How does a small protein grip a surface crowded with positive charge? The target, the protein component of ribonuclease P from a Chloroflexota bacterium, is rich in arginine and lysine, with aromatic and aliphatic residues among them. A binder must balance charge pairing, which competes with water, against close nonpolar packing.

Target sequence: MGLSKHRRLRRREEFRRALRDGKRARDALLSITAVRSELPNADSRYGFAIPKRVGGAVVRNRIKRRLRAIVGKSDHPKGWDYVIYAFPAAANATSEKLAGSVNRLVRRLKPGNRTRSKSTSR

Starting binder: DEELEREIEETGERLEERARELRERGASPEEIEEFIRELSRLASSFFEEVSRRNPPPEDVEMSELMAELIWFIITAEDLEREFRRRLRRLRR

Folding the sequences together gives this model.
């Protein structure tokens, strides 16, 4: 069930652009980089970076599958590219904790514009 | 690309070790400035070197080379932020 292929970052250049131009937020489990897509009306896309220091191939593929399921169910704003990097602690986290981390970090990045209304907005 | 992966990993480890030494010794402003320049130079150099290695388009869910680059960028940014704070305190 995971994440549709059109919602995945596919090219090295797409990861590179996100790292260069994006904003990052992190916690103990994940680091997420968000950058405005070159196609602002397109569905948001996700790339995953899980280095060998996190674990063996089985462990890393499991983390990827869980993260794909989480972001596939998410209702994140259109027009953004995300790169999700996993720290070793992610290997032992529950799906609930991973989902909480994703949602909290994306919220901190504010990829859908937060209103810039003055404090008099009441 | 295994050679570049190893180079990135080893360089990041050396930078972390250097940062530890600078913290413990109480580095001078000049030493801190040089370290910050080195962090920026290496991050840019590795970023460009990885960028030049442009294989055919594939499902790149994760490439080990990209994962090492991401780790290096995160590490370098954290160190730079820390040492810029230290520099500001020393120059007050």
């Amino acid at each position: 069930m995971g994440l549709s292929k059109h919602r995945r970052l596919r090219r090295r250049e797409e990861f590179r652009r996100a790292l260069r131009d994006g904003k990052r937020a992190r916690d103990a489990l994940l680091s997420i980089t968000a950058v405005r897509s070159e196609l602002p009306n397109a569905d948001s896309r996700y790339g995953f970076a899980i280095p060998k220091r996190v674990g063996g191939a089985v462990v890393r593929n499991r983390i990827k599958r869980r993260l794909r399921a989480i972001v596939g169910k998410s209702d994140h704003p259109k027009g953004w590219d995300y790169v999700i990097y996993a720290f070793p602690a992610a290997a032992n986290a529950t799906s609930e904790k991973l989902a909480g981390s994703v949602n909290r970090l994306v919220r901190r990045l504010k990829p859908g514009n937060r209103t810039r209304s003055k404090s008099t907005s009441r | 690309d295994e050679e570049l992966e190893r180079e990135i990993e080893e360089t990041g480890e050396r930078l972390e070790e250097r940062a530890r030494e600078l913290r413990e010794r109480g580095a001078s402003p000049e030493e801190i400035e040089e370290f910050i320049r080195e962090l920026s130079r290496l991050a840019s150099s590795f970023f460009e070197e990885v960028s030049r290695r442009n294989p055919p388009p594939e499902d790149v869910e994760m490439s080990e080379l990209m994962a090492e680059l991401i780790w290096f960028i995160i590490t370098a940014e954290d160190l730079e932020r820390e040492f810029r704070r230290r520099l500001r305190r020393l120059r007050r």

All structures and effects described here are computational predictions, judged at the interface rather than measured. Each variant is built on and compared with the reference, the best design so far.

## Positions 47 and 54

The first variant combines Phe47Leu in the binder's second helix with Asn54Ile in the following loop. Phe47 rests against target Arg16 and Arg20, while Asn54 only grazes target Arg12.

The predicted effect is positive, and this becomes the reference. Leu47 contacts target Leu19 and Arg20, and Ile54 makes a backbone hydrogen bond to Arg12. Better nonpolar fit or a better-seated loop could be responsible, but the substitutions cannot be credited separately.

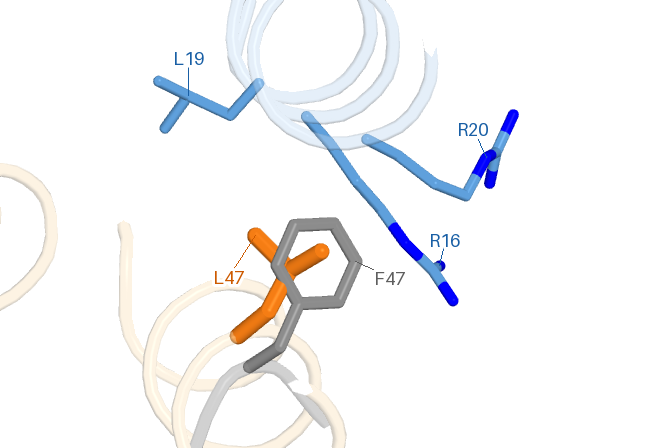
Phe47Leu near target Arg16, Leu19 and Arg20, with the old side chain gray, the new one orange and target residues blue. Only one of the repeated predictions is pictured each time, with dashes for its possible hydrogen bonds; the text goes by what most predictions agree on, which may be fewer bonds.

## Position 74

Ile74Glu puts an acid in the binder's third helix, where isoleucine lies against target Arg26, Ser31 and Tyr85.

The predicted effect is strongly negative, and no reliable binding pose emerges. Despite the nearby arginine, this spot probably needs nonpolar packing, and a carboxylate would be costly to shield from water.

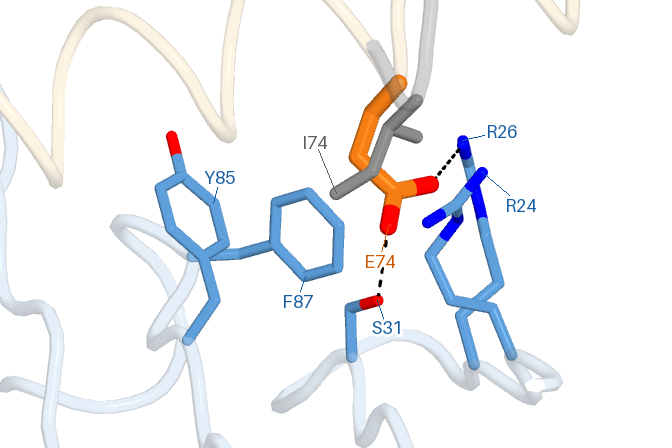
Ile74Glu with target Arg24, Arg26, Ser31, Tyr85 and Phe87.

## Positions 47, 67 and 68

Leu47Ser, Ala67Gln and Glu68Asp arrive together. Leu47 touches target Leu19 and Arg20, Ala67 sits against target Pro51, and Glu68 forms a salt bridge with target Arg53.

The result is a large negative predicted effect, with no dependable pose. Lost nonpolar surface, crowding at Pro51 and a shorter acid are all plausible causes.

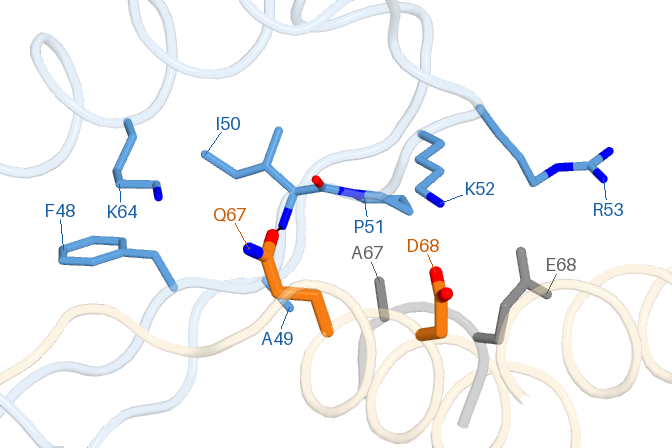
Ala67Gln and Glu68Asp beside the target stretch from Phe48 to Arg53, and Lys64.

## Position 67

Ala67Ser alone adds a hydroxyl to the binder methyl group that meets target Pro51.

Small as the substitution is, its predicted effect is strongly negative, and the complex cannot be modelled with confidence. A snug nonpolar contact may leave the hydroxyl without a partner, and serine also favors helices less than alanine does.

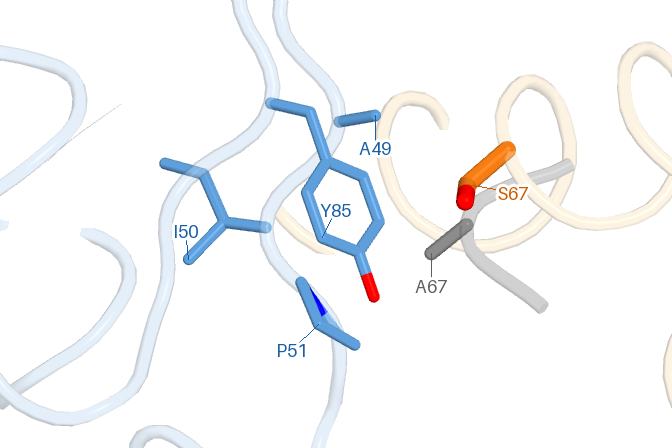
Ala67Ser with target Ala49, Ile50, Pro51 and Tyr85.

## Position 61

Glu61Lys reverses a charge in the binder's loop, where glutamate forms salt bridges with target Lys64 and Arg68.

The predicted effect is negative. Lys61 finds no lasting partner, and new contacts at nearby binder residues do not compensate. The likely cost is the exchange of attraction for repulsion.

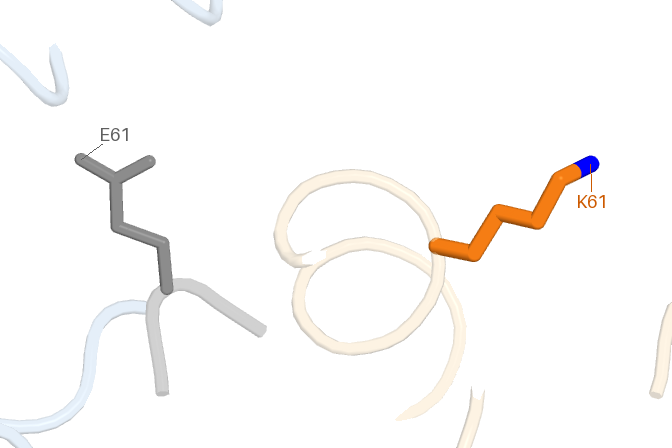
Glu61Lys, with the old binder overlaid on the new pose and no target residue near enough to draw.

## Position 60

Val60Asn makes a loop residue polar. In the reference, this valine only brushes target Leu9 and Phe48.

Here the predicted effect is positive, and the variant is the new reference. Asn60 contacts target Arg8 and Phe48, pairs its backbone with that of Phe48, and hydrogen-bonds to Arg68. In this pose, an amide seems to anchor the loop better than a loosely placed valine.

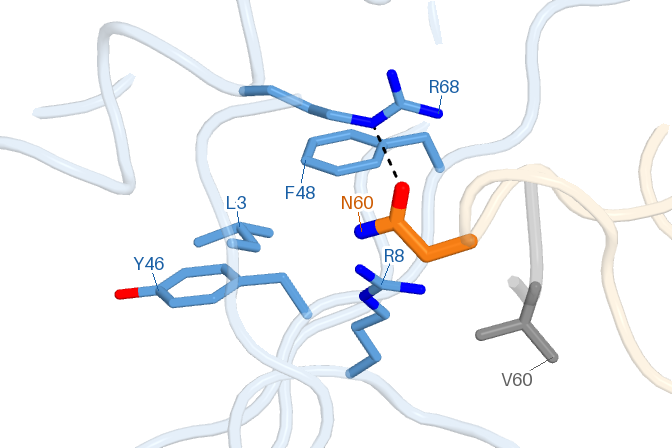
Val60Asn near target Leu3, Arg8, Tyr46, Phe48 and Arg68, with the old binder overlaid on the new pose.

## Position 12

Gly12Arg changes a residue in the binder's first helix that has no persistent contact with the target.

The predicted effect is positive, so the substitution is kept. The arginine makes no steady contact either, leaving the gain unexplained by the interface. Replacing flexible glycine may stabilize the helix.

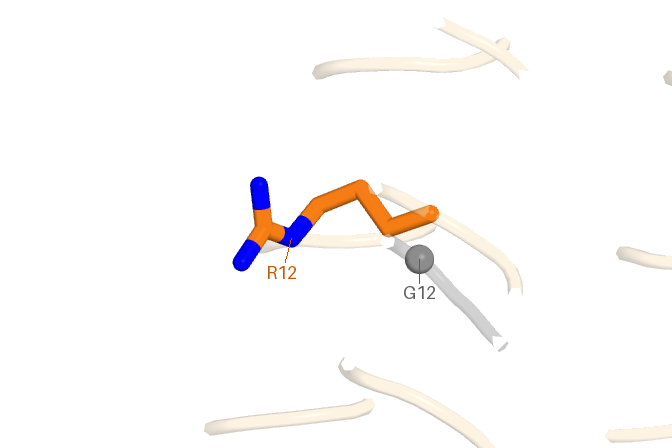
Gly12Arg, with no target residue close enough to draw.

## Positions 51, 57 and 60

This variant combines Ser51Thr, Pro57Ser and Asn60Val, which restores the starting valine. Ser51 touches target Arg16 and makes a backbone hydrogen bond to target Arg12. Pro57 lies on target Phe15, and Asn60 engages target Arg8, Tyr46 and Phe48.

The predicted effect is strongly positive, and all three are carried forward. The pose shifts. Thr51 keeps the serine's interactions and adds packing against Arg12, while Ser57 makes a backbone hydrogen bond to target Arg11. Val60 now pairs backbones with target Arg10 and nestles among Arg10, Arg11, Arg12 and Phe15.

No single substitution can claim the gain, but valine's new surroundings suggest that the best residue at a loop position depends on where the loop lies.

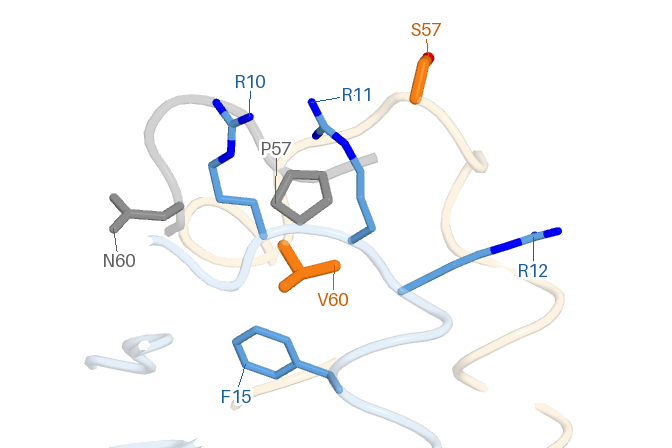
Asn60Val and Pro57Ser near target Arg10, Arg11, Arg12 and Phe15, with the old binder overlaid on the new pose.

## Positions 59 and 61

Asp59Pro and Glu61Trp replace two acids in the loop. Asp59 leans on target Arg10, while Glu61 touches target Phe48 and pairs with Arg68.

Together they have a negative predicted effect. Trp61 reaches target Phe48, Ile50, Asn61 and Lys64, but Pro59 makes no steady contact, and the loop's hydrogen bonds to Arg10 and Arg11 disappear. Extra packing apparently cannot repay these losses and the missing salt bridge.

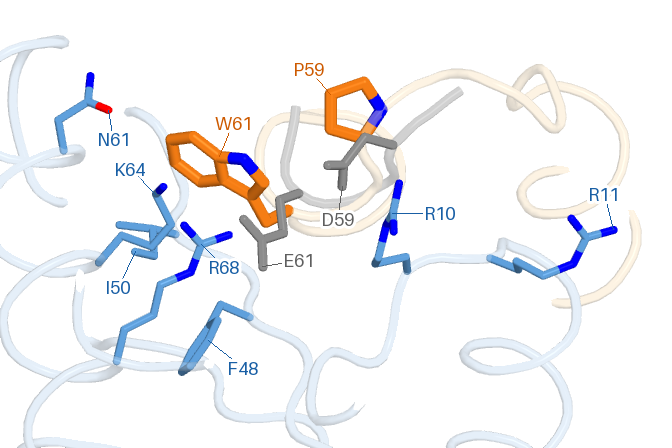
Glu61Trp and Asp59Pro with target Arg10, Arg11, Phe48, Ile50, Asn61, Lys64 and Arg68.

## Positions 51, 57 and 71

Next come Thr51Ala, Ser57Asp and Trp71Glu. Thr51 contacts target Arg12 and Arg16, Ser57 bonds to Arg11, and Trp71, in the third helix, covers target Arg53, Tyr85 and Phe87.

The predicted effect is negative. Glu71 gains a salt bridge to Arg53 and a hydrogen bond to Tyr85 but leaves Phe87. Ala51 no longer packs against Arg12, and Asp57 disengages. The new polar interactions may be worth less than the contacts given up, though the blame cannot be divided.

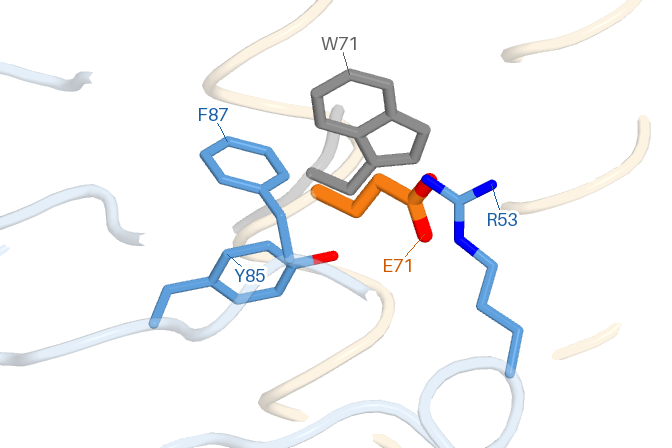
Trp71Glu with target Arg53, Tyr85 and Phe87.

## Positions 47 and 60

Leu47Met is paired with Val60Gly. Leu47 now touches target Arg16, Leu19 and Arg20, and Val60 sits against target Arg10 through Arg12 and Phe15.

For this pair the predicted effect is negative. Met47 retains Leu19 and Arg20 but loses Arg16, and Gly60 bonds to the backbone of target Phe48 instead of Arg10. Without valine's side chain the loop may be less firmly seated, although methionine could contribute too.

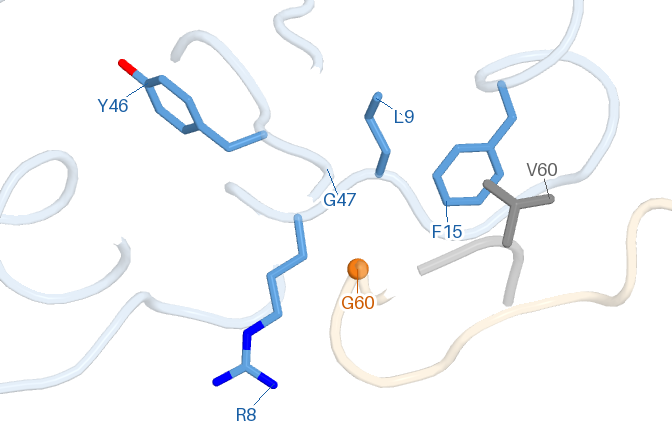
Val60Gly near target Arg8, Leu9, Phe15, Tyr46 and Gly47, with the old binder overlaid on the new pose.

## Arginine at position 61

Glu61Arg replaces the binder glutamate that contacts target Phe48 and pairs with Arg68.

A negative effect is predicted. Arg61 holds no steady contact, and the backbone hydrogen bonds from binder Thr51 and Ser57 are lost. As with lysine, a positive charge seems unwelcome in this basic neighborhood.

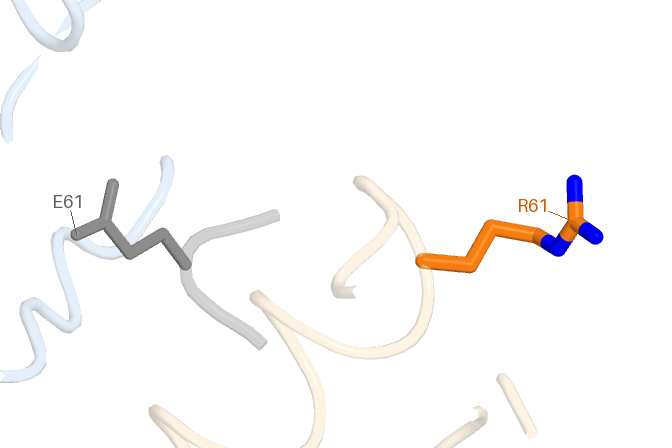
Glu61Arg, with the old binder overlaid on the new pose and no target residue within drawing range.

## Positions 54 and 55

Ile54Gln and Pro55Gln alter the start of the loop. Ile54 lies against target Arg12 and bonds to it through the backbone, while Pro55 barely reaches it.

The predicted effect is large and negative. Gln54 still touches Arg12 but loses the hydrogen bond, Gln55 is disengaged, and binder Thr51 and Pro56 also let go of Arg12. Branched isoleucine and rigid proline may together shape the loop around that arginine.

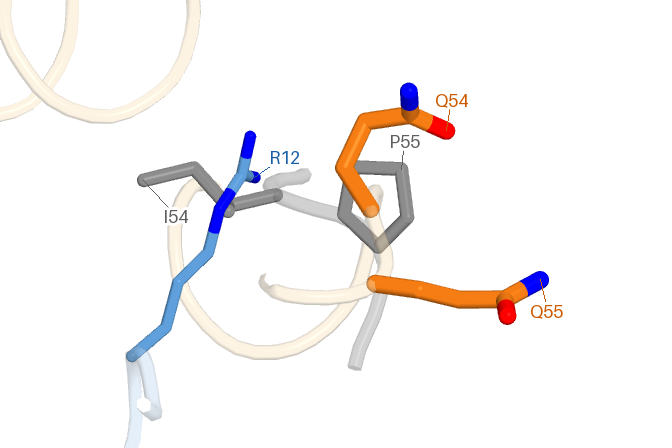
Ile54Gln and Pro55Gln beside target Arg12.

## Positions 48 and 77

Glu48Asp and Glu77Asp shorten acids in the binder's second and third helices, which form salt bridges with target Arg16 and Arg24, respectively.

The predicted effect is essentially neutral, and the reference stays. Both salt bridges survive, perhaps because the flexible arginines can accommodate a shorter partner.

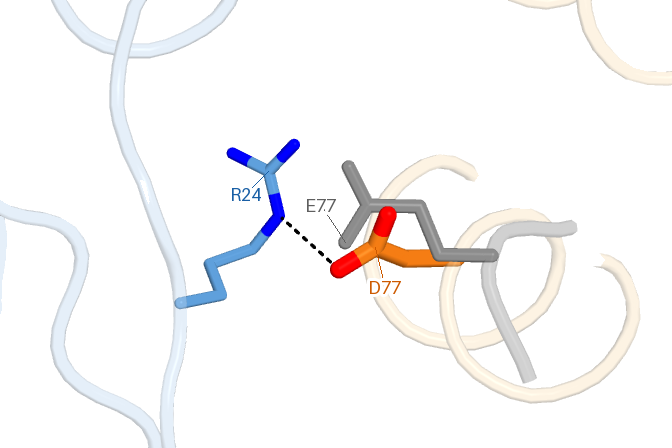
Glu77Asp beside target Arg24.

## Position 78

Asp78Ser removes the charge from a third-helix residue that pairs with target Arg26.

Little change is predicted, and the substitution is not kept. Ser78 has no steady contact, which suggests that this salt bridge, probably exposed to water, adds little.

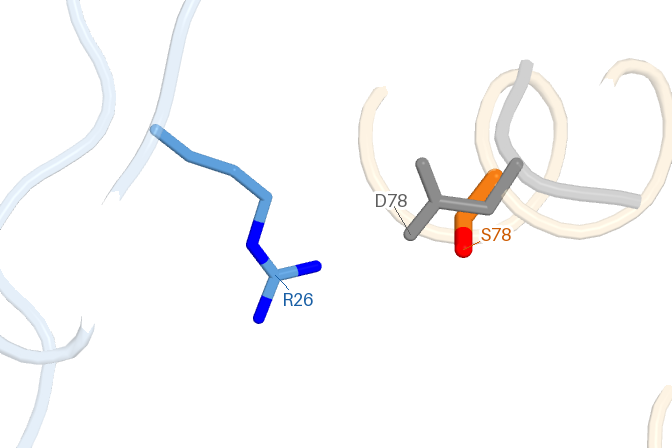
Asp78Ser beside target Arg26.

## Isoleucine at position 61

Glu61Ile puts a branched nonpolar side chain where the binder's glutamate meets target Phe48 and Arg68.

The predicted effect is strongly negative. Ile61 contacts target Phe15 and Phe48, but the salt bridge is gone, and binder Ser57, Asp59 and Val60 lose interactions with target Arg10 and Arg11. Every replacement tried here forfeits the pairing with Arg68, which probably helps position the whole loop.

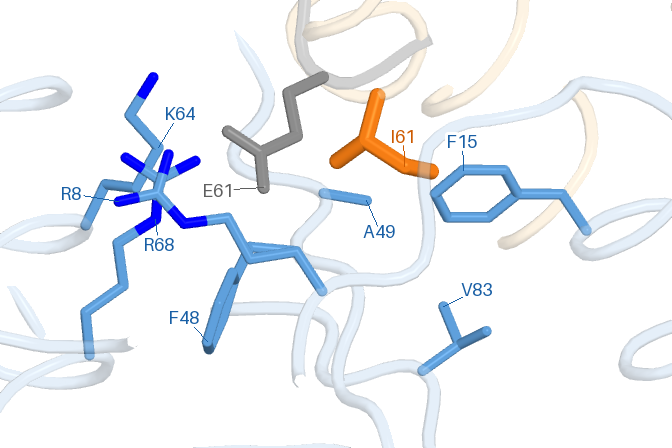
Glu61Ile with target Arg8, Phe15, Phe48, Ala49, Lys64, Arg68 and Val83.

## Position 57

Ser57Tyr enlarges the loop residue whose backbone bonds to target Arg11.

The predicted effect is about neutral, so the reference is unchanged. Tyr57 only skims Arg11, and binder Trp71 loses contact with target Phe87. Neither interaction appears essential.

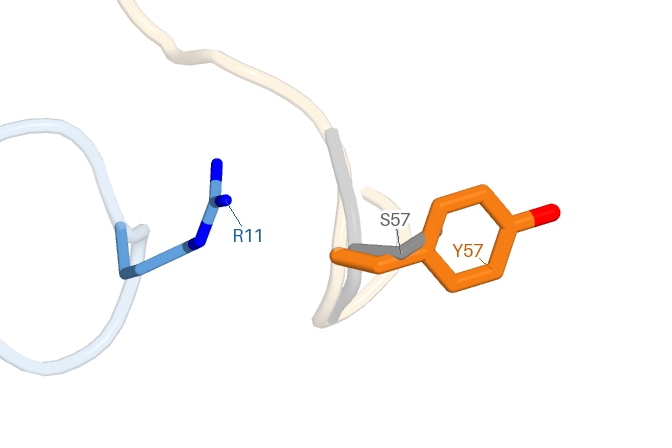
Ser57Tyr beside target Arg11.

## What this target favors

The best design overall is the reference established by Ser51Thr, Pro57Ser and Asn60Val. It differs from the start by Gly12Arg, Phe47Leu, Ser51Thr, Asn54Ile and Pro57Ser. Its interface is confidently modelled, and the predicted effect relative to the start is strongly positive.

Final binder: DEELEREIEETRERLEERARELRERGASPEEIEEFIRELSRLASSFLEEVTRRIPPSEDVEMSELMAELIWFIITAEDLEREFRRRLRRLRR

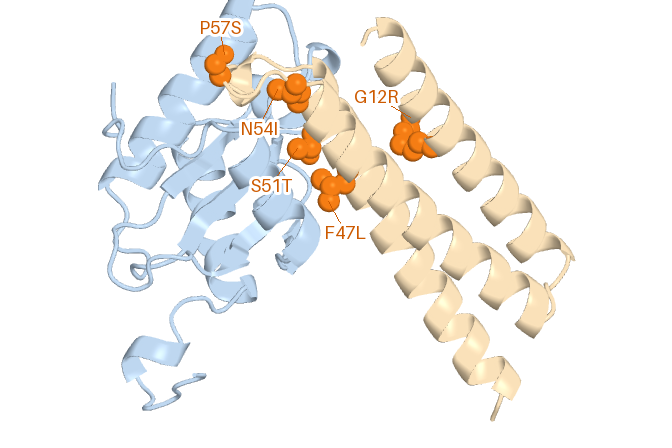
The final complex, with the target pale blue, the binder pale orange and side chains that differ from the start as orange spheres.

Despite the target's positive charge, the predictions favor a nonpolar face on the binder's third helix: small Ala67 against target Pro51, and Ile74 against target Arg26, Ser31 and Tyr85. Trp71 on the target's aromatics and Leu47 on target Leu19 also look useful, though they are changed only in combinations.

Among the acids, binder Glu61 has the clearest support, as the partner of target Arg68. Shorter acids are tolerated at binder positions 48 and 77, and the charge at 78 seems dispensable.

The predictions also favor binder Thr51, Ile54, Pro55 and Val60 as a set, shaping the loop for backbone hydrogen bonds and packing along target Arg10 through Arg12, while position 57 has room for variation. They argue against polar groups at binder positions 67 and 74, basic or nonpolar residues at 61, and substitutions that pull the loop away from those arginines.